# A minibinder against an MPK-4-like phosphatase

The target is the dual specificity protein phosphatase MPK-4-like from Acalyptratae.

Target sequence: MAQKHQARSGKPQDSGSLAREDFDGGPVSIDEIETGLFLGNLTAATHMETLKSFKITHILTLDSVPLPKHILEAGFLTTKYIQIADMPREDILQHLEGCVNFISSALDQNGIVLVHW

Starting binder sequence: MTEYERYLEELAEMFRSALDEMEEALRERREDPEEVRRRFRERMKEILRQIVRMIREMKEEER

Modelled complex:
Amino acid sequence: MAQKHQARSGKPQDSGSLAREDFDGGPVSIDEIETGLFLGNLTAATHMETLKSFKITHILTLDSVPLPKHILEAGFLTTKYIQIADMPREDILQHLEGCVNFISSALDQNGIVLVHW
Amino acid sequence: MTEYERYLEELAEMFRSALDEMEEALRERREDPEEVRRRFRERMKEILRQIVRMIREMKEEER
């Protein structure tokens, strides 16, 4: 009877339970778009373990509200918030230039940027 | 008009279009919000790639 081994254990899988919970069905979504630049969702931007795992140093928030205080007060992050709800179209160009400047400054410091909406 | 200004105008138009599409879709509620968010994220990826390209081209000119 000592055969565990069987294997059985090896087959049943559960195929995909890990993948479903960690990637597509989970709340965190984060993708590297260019070296040092990630695009993710609000869950990624508010999950401290994710931010540290991906070594994020800069967060650019495009949202109707800013990030929660526990993220904004983290000492390892530099953040920029742009309110996009009902954004006046006349402001788009200056906000886009602000994004360019934020990302450029971060990359100059060898930082890693997460952008989310 | 400089190449920088041309890039910014093109990026601003892409951003404006993406915002308009997302706001309209969410407001009309004819689509699954997750599909709307996923589509907006794809458009933001393209905008962000072009931002990085523009930044790197400008640094190349500093040489």

All structures and binding outcomes here are predictions from computer models, not measurements.

## The helix ends and their target partners

Step 1 puts phenylalanine in place of the binder's Leu8, tyrosine in place of both Leu11 and Arg49, and arginine in place of Lys59. On the target, the leucines cover Leu93, Leu96 and Glu97, Arg49 lies against Ile33 and Glu34, and Lys59 pairs with Asp108. The predicted verdict is far worse. No reliable pose emerges, so contacts cannot explain why. The starting sequence remains the working design.

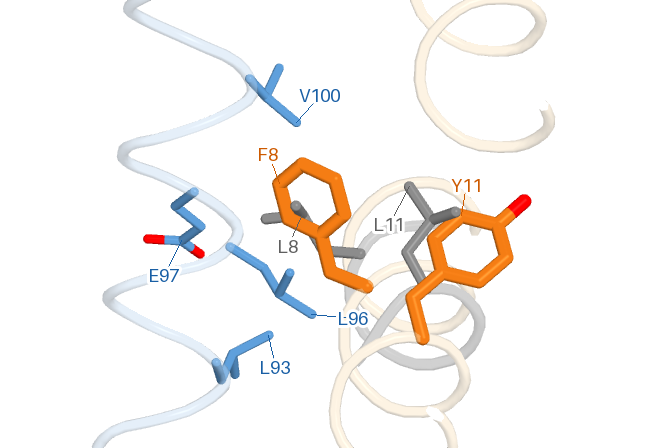
Phenylalanine 8 and tyrosine 11 near target Leu93, Leu96, Glu97 and Val100, with old side chains gray, new ones orange and target residues blue. Only one of the repeated predictions is pictured each time, with dashes for its possible hydrogen bonds; the discussion ignores those that don't recur across predictions.

Step 2 tries lysine in place of Leu11, beside target Leu96, and leucine in place of Ile55, against target Val100, Ile103 and Ser104. Together they have a neutral influence on predicted binding and are dropped. Lys11 only grazes Leu96, while Leu55 additionally reaches target Leu107, so loss and gain may cancel.

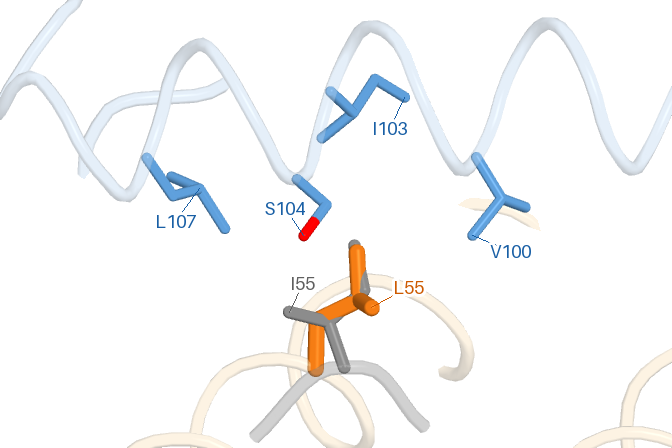
Leucine in place of Ile55, with target Val100, Ile103, Ser104 and Leu107.

Step 3 has tyrosine in place of Ala12, which touches target Leu93, and lysine in place of Glu23, which forms a salt bridge with target Arg89. Should the binder carry both, its predicted affinity holds steady, so neither is kept. Lys23 loses the bridge, but the binder's Glu9 forms one instead, and Tyr12 spreads onto target Arg89 and Ile92, perhaps compensating.

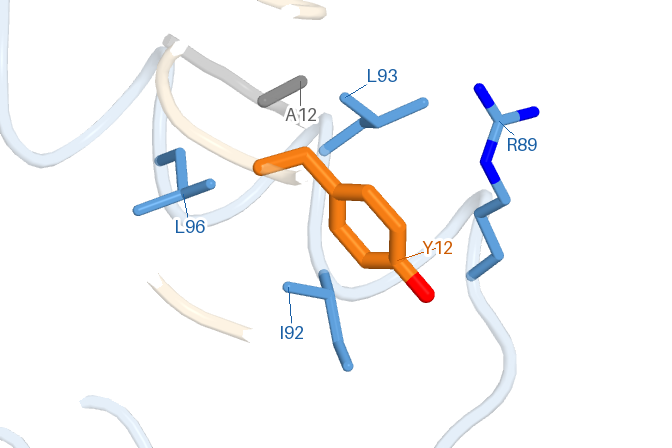
Tyrosine in place of Ala12, with target Arg89, Ile92, Leu93 and Leu96.

Step 4 revisits phenylalanine in place of Leu8 and tyrosine in place of Leu11, both on target Leu96, adding leucine in place of Met22, on target Trp117. Predicted affinity is lower than the working design's, and the variant is discarded. Phe8 shifts toward target Val100, Tyr11 hardly meets Leu96, and the binder's residues 22 and 40 both leave Trp117. Thinner hydrophobic cover may be the cost.

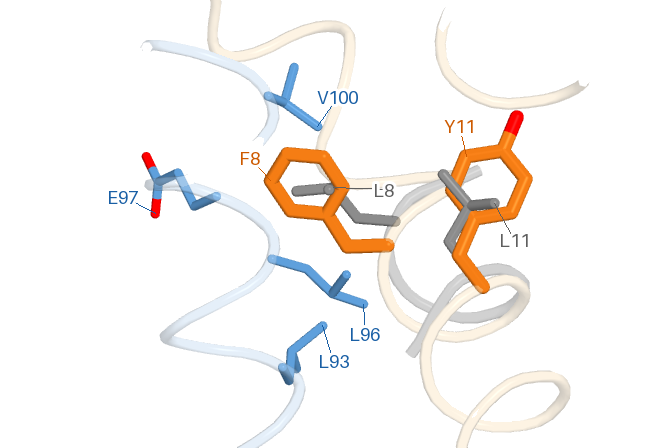
Phenylalanine 8 and tyrosine 11, with target Leu93, Leu96, Glu97 and Val100.

## The target's strands and facing helix

Step 5 brings glutamate in place of Asp20, tyrosine in place of Arg41 and proline in place of Arg49. On the target, Asp20 pairs with Arg89, Arg41 contacts Ser29, Asp31 and Leu39, and Arg49 contacts Ile33 and Glu34. The variant is predicted to be a far worse binder and is dropped. Tyr41 reaches target Trp117, but the salt bridges at 20 and 41 disappear. Proline, lacking a backbone amide hydrogen, probably also strains the second helix.

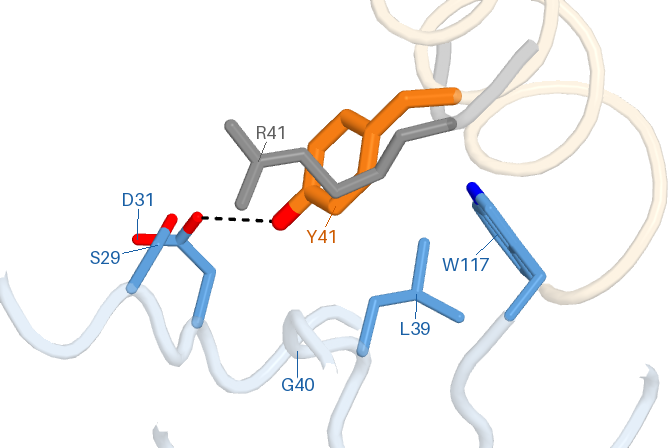
Tyrosine in place of Arg41, with target Ser29, Asp31, Leu39 and Trp117.

Step 6 uses arginine in place of Tyr4, methionine in place of Phe40 and histidine in place of Ile55. Tyr4 hydrogen-bonds to target Glu97, Phe40 rests on target Trp117, and Ile55 covers target Val100, Ile103 and Ser104. The combination stabilizes the modelled complex and becomes the working design. Arg4 forms a salt bridge with Glu97 and a hydrogen bond to target Asn101. Met40 keeps Trp117, while His55 hydrogen-bonds to Ser104 and touches target Leu107. Polar partners plausibly suit this helix's polar residues, though no replacement is tested alone.

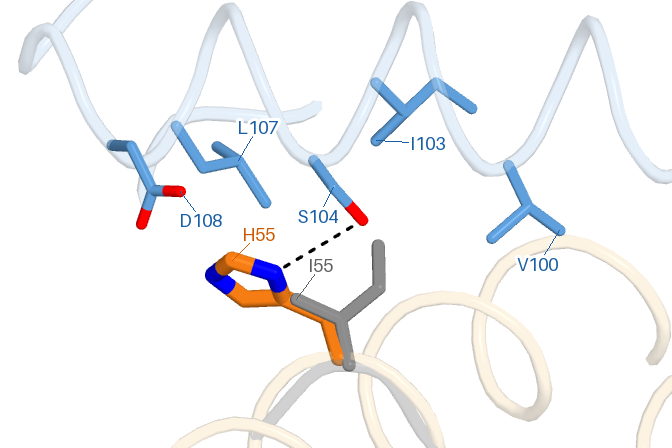
Histidine in place of Ile55, with target Val100, Ile103, Ser104, Leu107 and Asp108.

Step 7 puts glutamine in place of Asp20 and methionine in place of Glu23, both paired with target Arg89, and histidine in place of Arg49, on target Ile33. The predicted verdict is worse, and the working design stands. His49 gains a hydrogen bond to target Glu34, but both neutral replacements lose Arg89, suggesting that it needs an acidic partner.

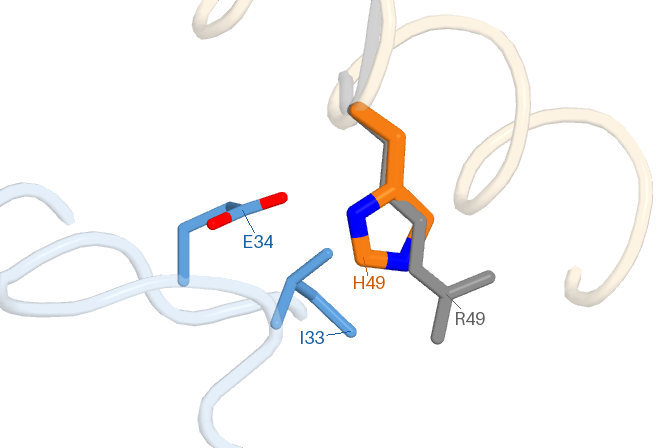
Histidine in place of Arg49, with target Ile33 and Glu34.

## Around target Trp117 and its neighboring contacts

Step 8 tries arginine in place of Ser17, phenylalanine in place of Met22, leucine in place of Pro33 and asparagine in place of Arg41. In the working design, Arg41 just brushes target Leu39, and the others make no lasting contact. These replacements favor predicted binding, and all are carried forward. Phe22 settles on target Trp117, while Asn41 hydrogen-bonds to it and lies against Leu39. Enclosing the large tryptophan ring probably helps, although Arg17 and Leu33, still away from the target, could act through the binder's fold.

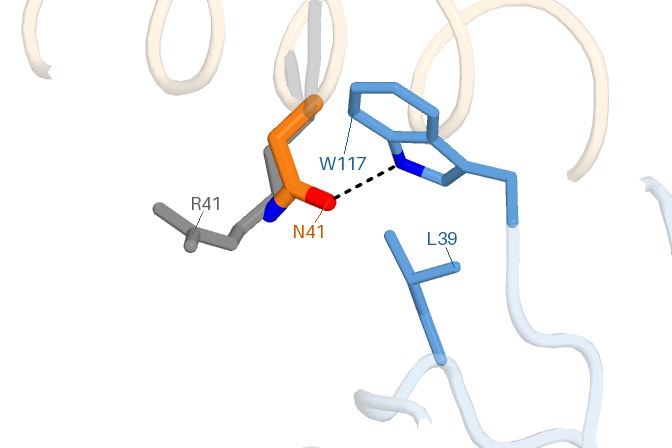
Asparagine in place of Arg41, with target Leu39 and Trp117.

Step 9 has alanine in place of Met40, on target Trp117, and serine in place of Arg49, on target Ile33. With this pair, affinity is expected to fall sharply, so it is rejected. Ala40 still touches Trp117, but the binder's Phe22 lets go, and Ser49 trades Ile33 for a hydrogen bond to target Glu34. Short side chains probably bury too little hydrophobic surface.

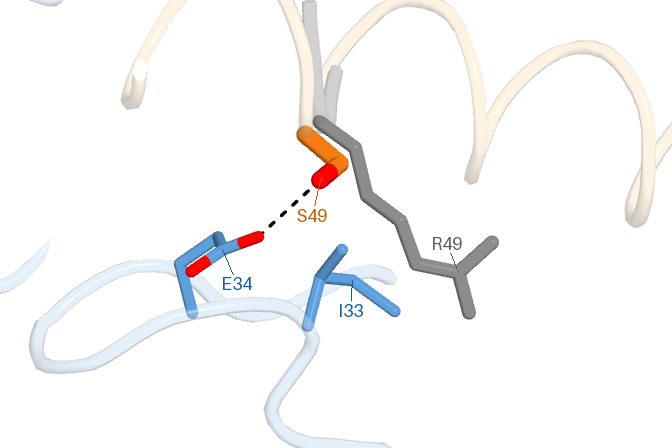
Serine in place of Arg49, with target Ile33 and Glu34.

Step 10 combines alanine in place of Leu8, aspartate in place of Glu23, and glutamine in place of both Met40 and His55. On the target, Leu8 touches Glu97 and Val100, Glu23 pairs with Arg89, Met40 meets Trp117, and His55 contacts Ser104, Leu107 and Asp108. Predicted affinity is far lower, and nothing is kept. Ala8 scarcely reaches the target, Asp23 loses its bridge, Gln55 leaves Leu107, and Phe22 slips off Trp117 while Gln40 stays on it. Several losses likely add up.

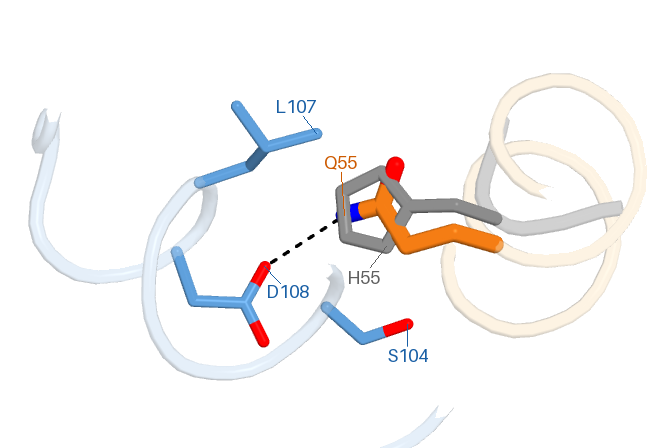
Glutamine in place of His55, with target Ser104, Leu107 and Asp108.

Step 11 introduces valine in place of Ala12, lysine in place of Arg49 and leucine in place of Ile51. These touch, respectively, target Leu93, Ile33, and Val100 with Ile103. The variant is modelled as a much worse binder and is set aside. Val12 and Lys49 add contacts, but Leu51 loses Ile103, and the binder's Arg4 loses target Glu97 and Asn101. Even conservative replacements may shift how the helices sit.

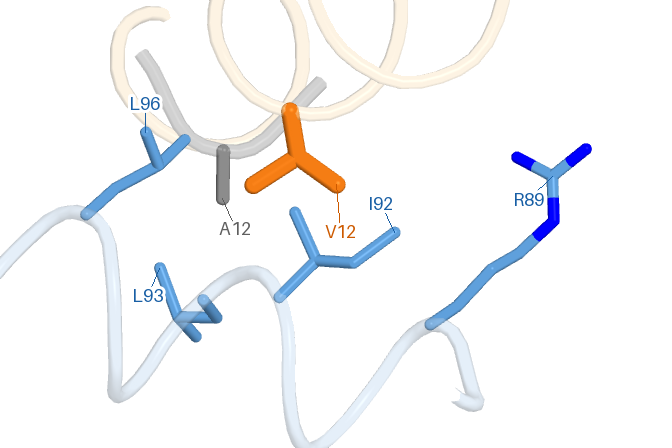
Valine in place of Ala12, with target Arg89, Ile92, Leu93 and Leu96.

Step 12 puts isoleucine in place of both Leu11, on target Leu96, and Arg37, which only skims target Trp117. The pair stabilizes the predicted complex and joins the working design. Ile11 keeps Leu96, and Ile37 now rests against Trp117. A compact hydrophobic group plausibly suits that ring, though the two effects are not separated.

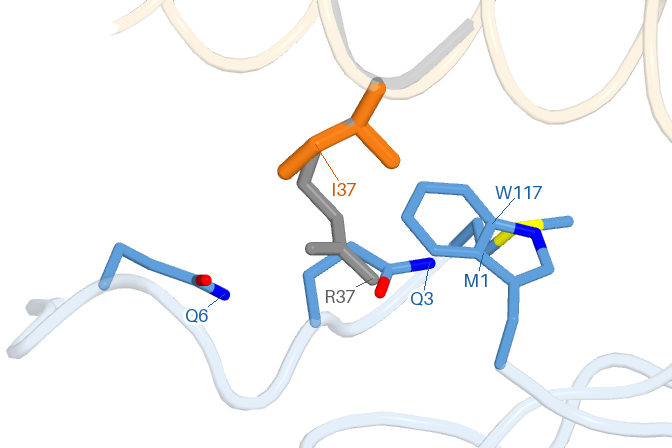
Isoleucine in place of Arg37, with target Met1, Gln3, Gln6 and Trp117.

## The rim and the patch at target Ile92

Step 13 tries alanine in place of Glu13 and asparagine in place of Glu21, neither of which holds a target contact. The prediction is no difference, and both are dropped. The new residues also stay clear of the target, which probably explains the tolerance.

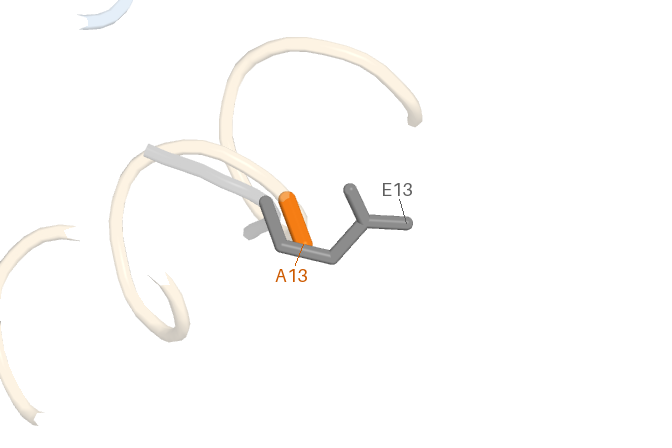
Alanine in place of Glu13, with no target residue close enough to draw.

Step 14 uses leucine in place of Phe15, on target Ile92, and lysine in place of Arg30, a loop residue away from the target. Their influence on computed binding is neutral, and neither is adopted. Leu15 keeps Ile92, and the binder's Leu19 gains target Ile84, so an aromatic ring seems unnecessary at 15.

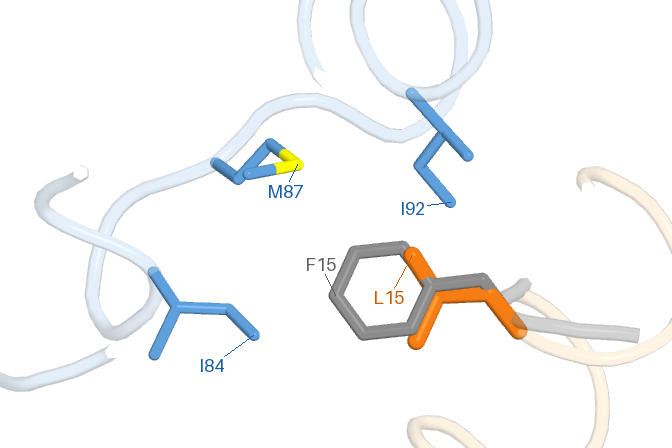
Leucine in place of Phe15, with target Ile84, Met87 and Ile92.

Step 15 has arginine in place of Glu9, serine in place of Asp32, and alanine in place of both Val52 and Glu62. Glu9 grazes target Leu93, Val52 touches target Glu34, and the others lack steady partners. Should the binder carry these, predicted affinity holds level, so the working design stays. Ala52 still meets Glu34, and the binder's His55 switches its hydrogen bond from target Ser104 to Asp108, perhaps an even trade.

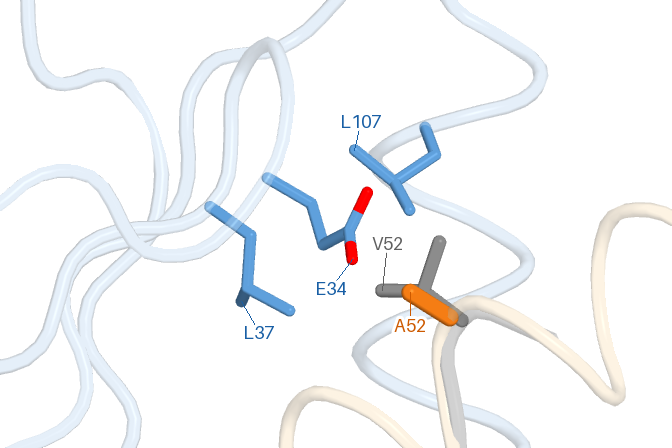
Alanine in place of Val52, with target Glu34, Leu37 and Leu107.

Step 16 puts alanine in place of Phe15, on target Ile92, and proline in place of Phe22, on target Trp117. Predicted affinity is far below the working design's, and both are discarded. Ala15 hardly reaches Ile92, and both Pro22 and the binder's Ile37 lose Trp117. Lost bulk and a proline-distorted first helix could each contribute.

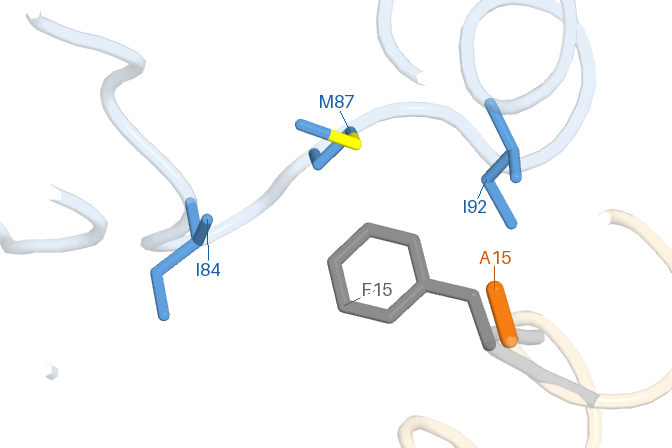
Alanine in place of Phe15, with target Ile84, Met87 and Ile92.

Step 17 repeats arginine in place of Glu9, near target Leu93, and alanine in place of both Val52, on target Glu34, and the noncontacting Glu62. The variant is predicted to bind about as well as the working design and is not kept. Arg9 now lies against Leu93, and Ala52 retains Glu34. The outcome matches step 15, suggesting that the binder's Asp32 matters little.

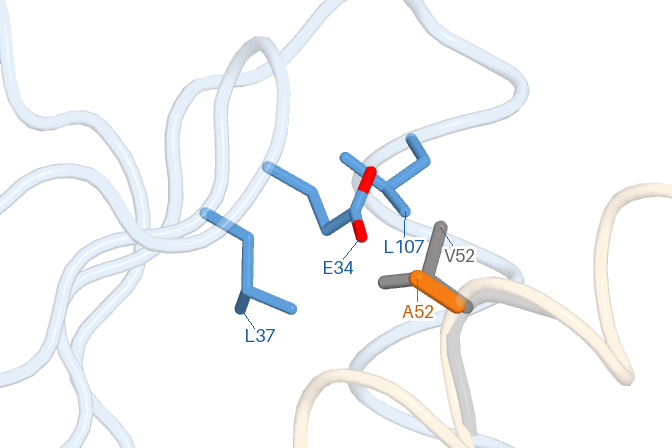
Alanine in place of Val52, with target Glu34, Leu37 and Leu107.

## What the target wants

The best design carries the replacements from steps 6, 8 and 12. It has a confidently modelled interface and is predicted to bind far better than the start.

Final binder sequence: MTERERYLEEIAEMFRRALDEFEEALRERREDLEEVIRRMNERMKEILRQIVRMHREMKEEER

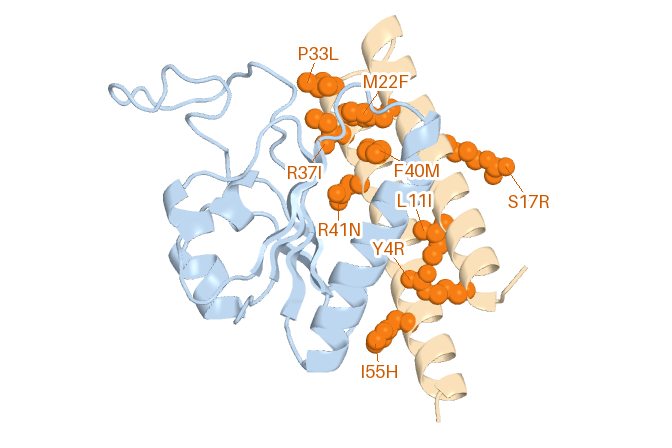
The final complex, with the target pale blue, the binder pale orange and changed side chains as orange spheres.

The predictions favor surrounding target Trp117 with the binder's hydrophobic Phe22, Ile37, Met40 and Met44, plus a hydrogen bond from Asn41. Binder Leu8, Ile11, Ala12, Ile51 and phenylalanine or leucine at 15 cover the hydrophobic face running from target Ile92 to Ile103, while Leu48 covers the target's strands.

Around this core, the predictions favor complementary polar groups: binder Arg4 for target Glu97 and Asn101, His55 for Ser104, Arg56 for Glu34, Lys59 for Asp108, and Asp20 and Glu23 for Arg89. Binder positions 9, 13, 21, 30, 32, 52 and 62 appear tolerant.

The predictions disfavor prolines within the helices, small side chains at 8, 15 or 40, aromatics at 8 and 11 together, and removing both acids facing Arg89. Every variant replacing the binder's Arg49 also fares worse. Since replacements always come in groups, these preferences remain inferences.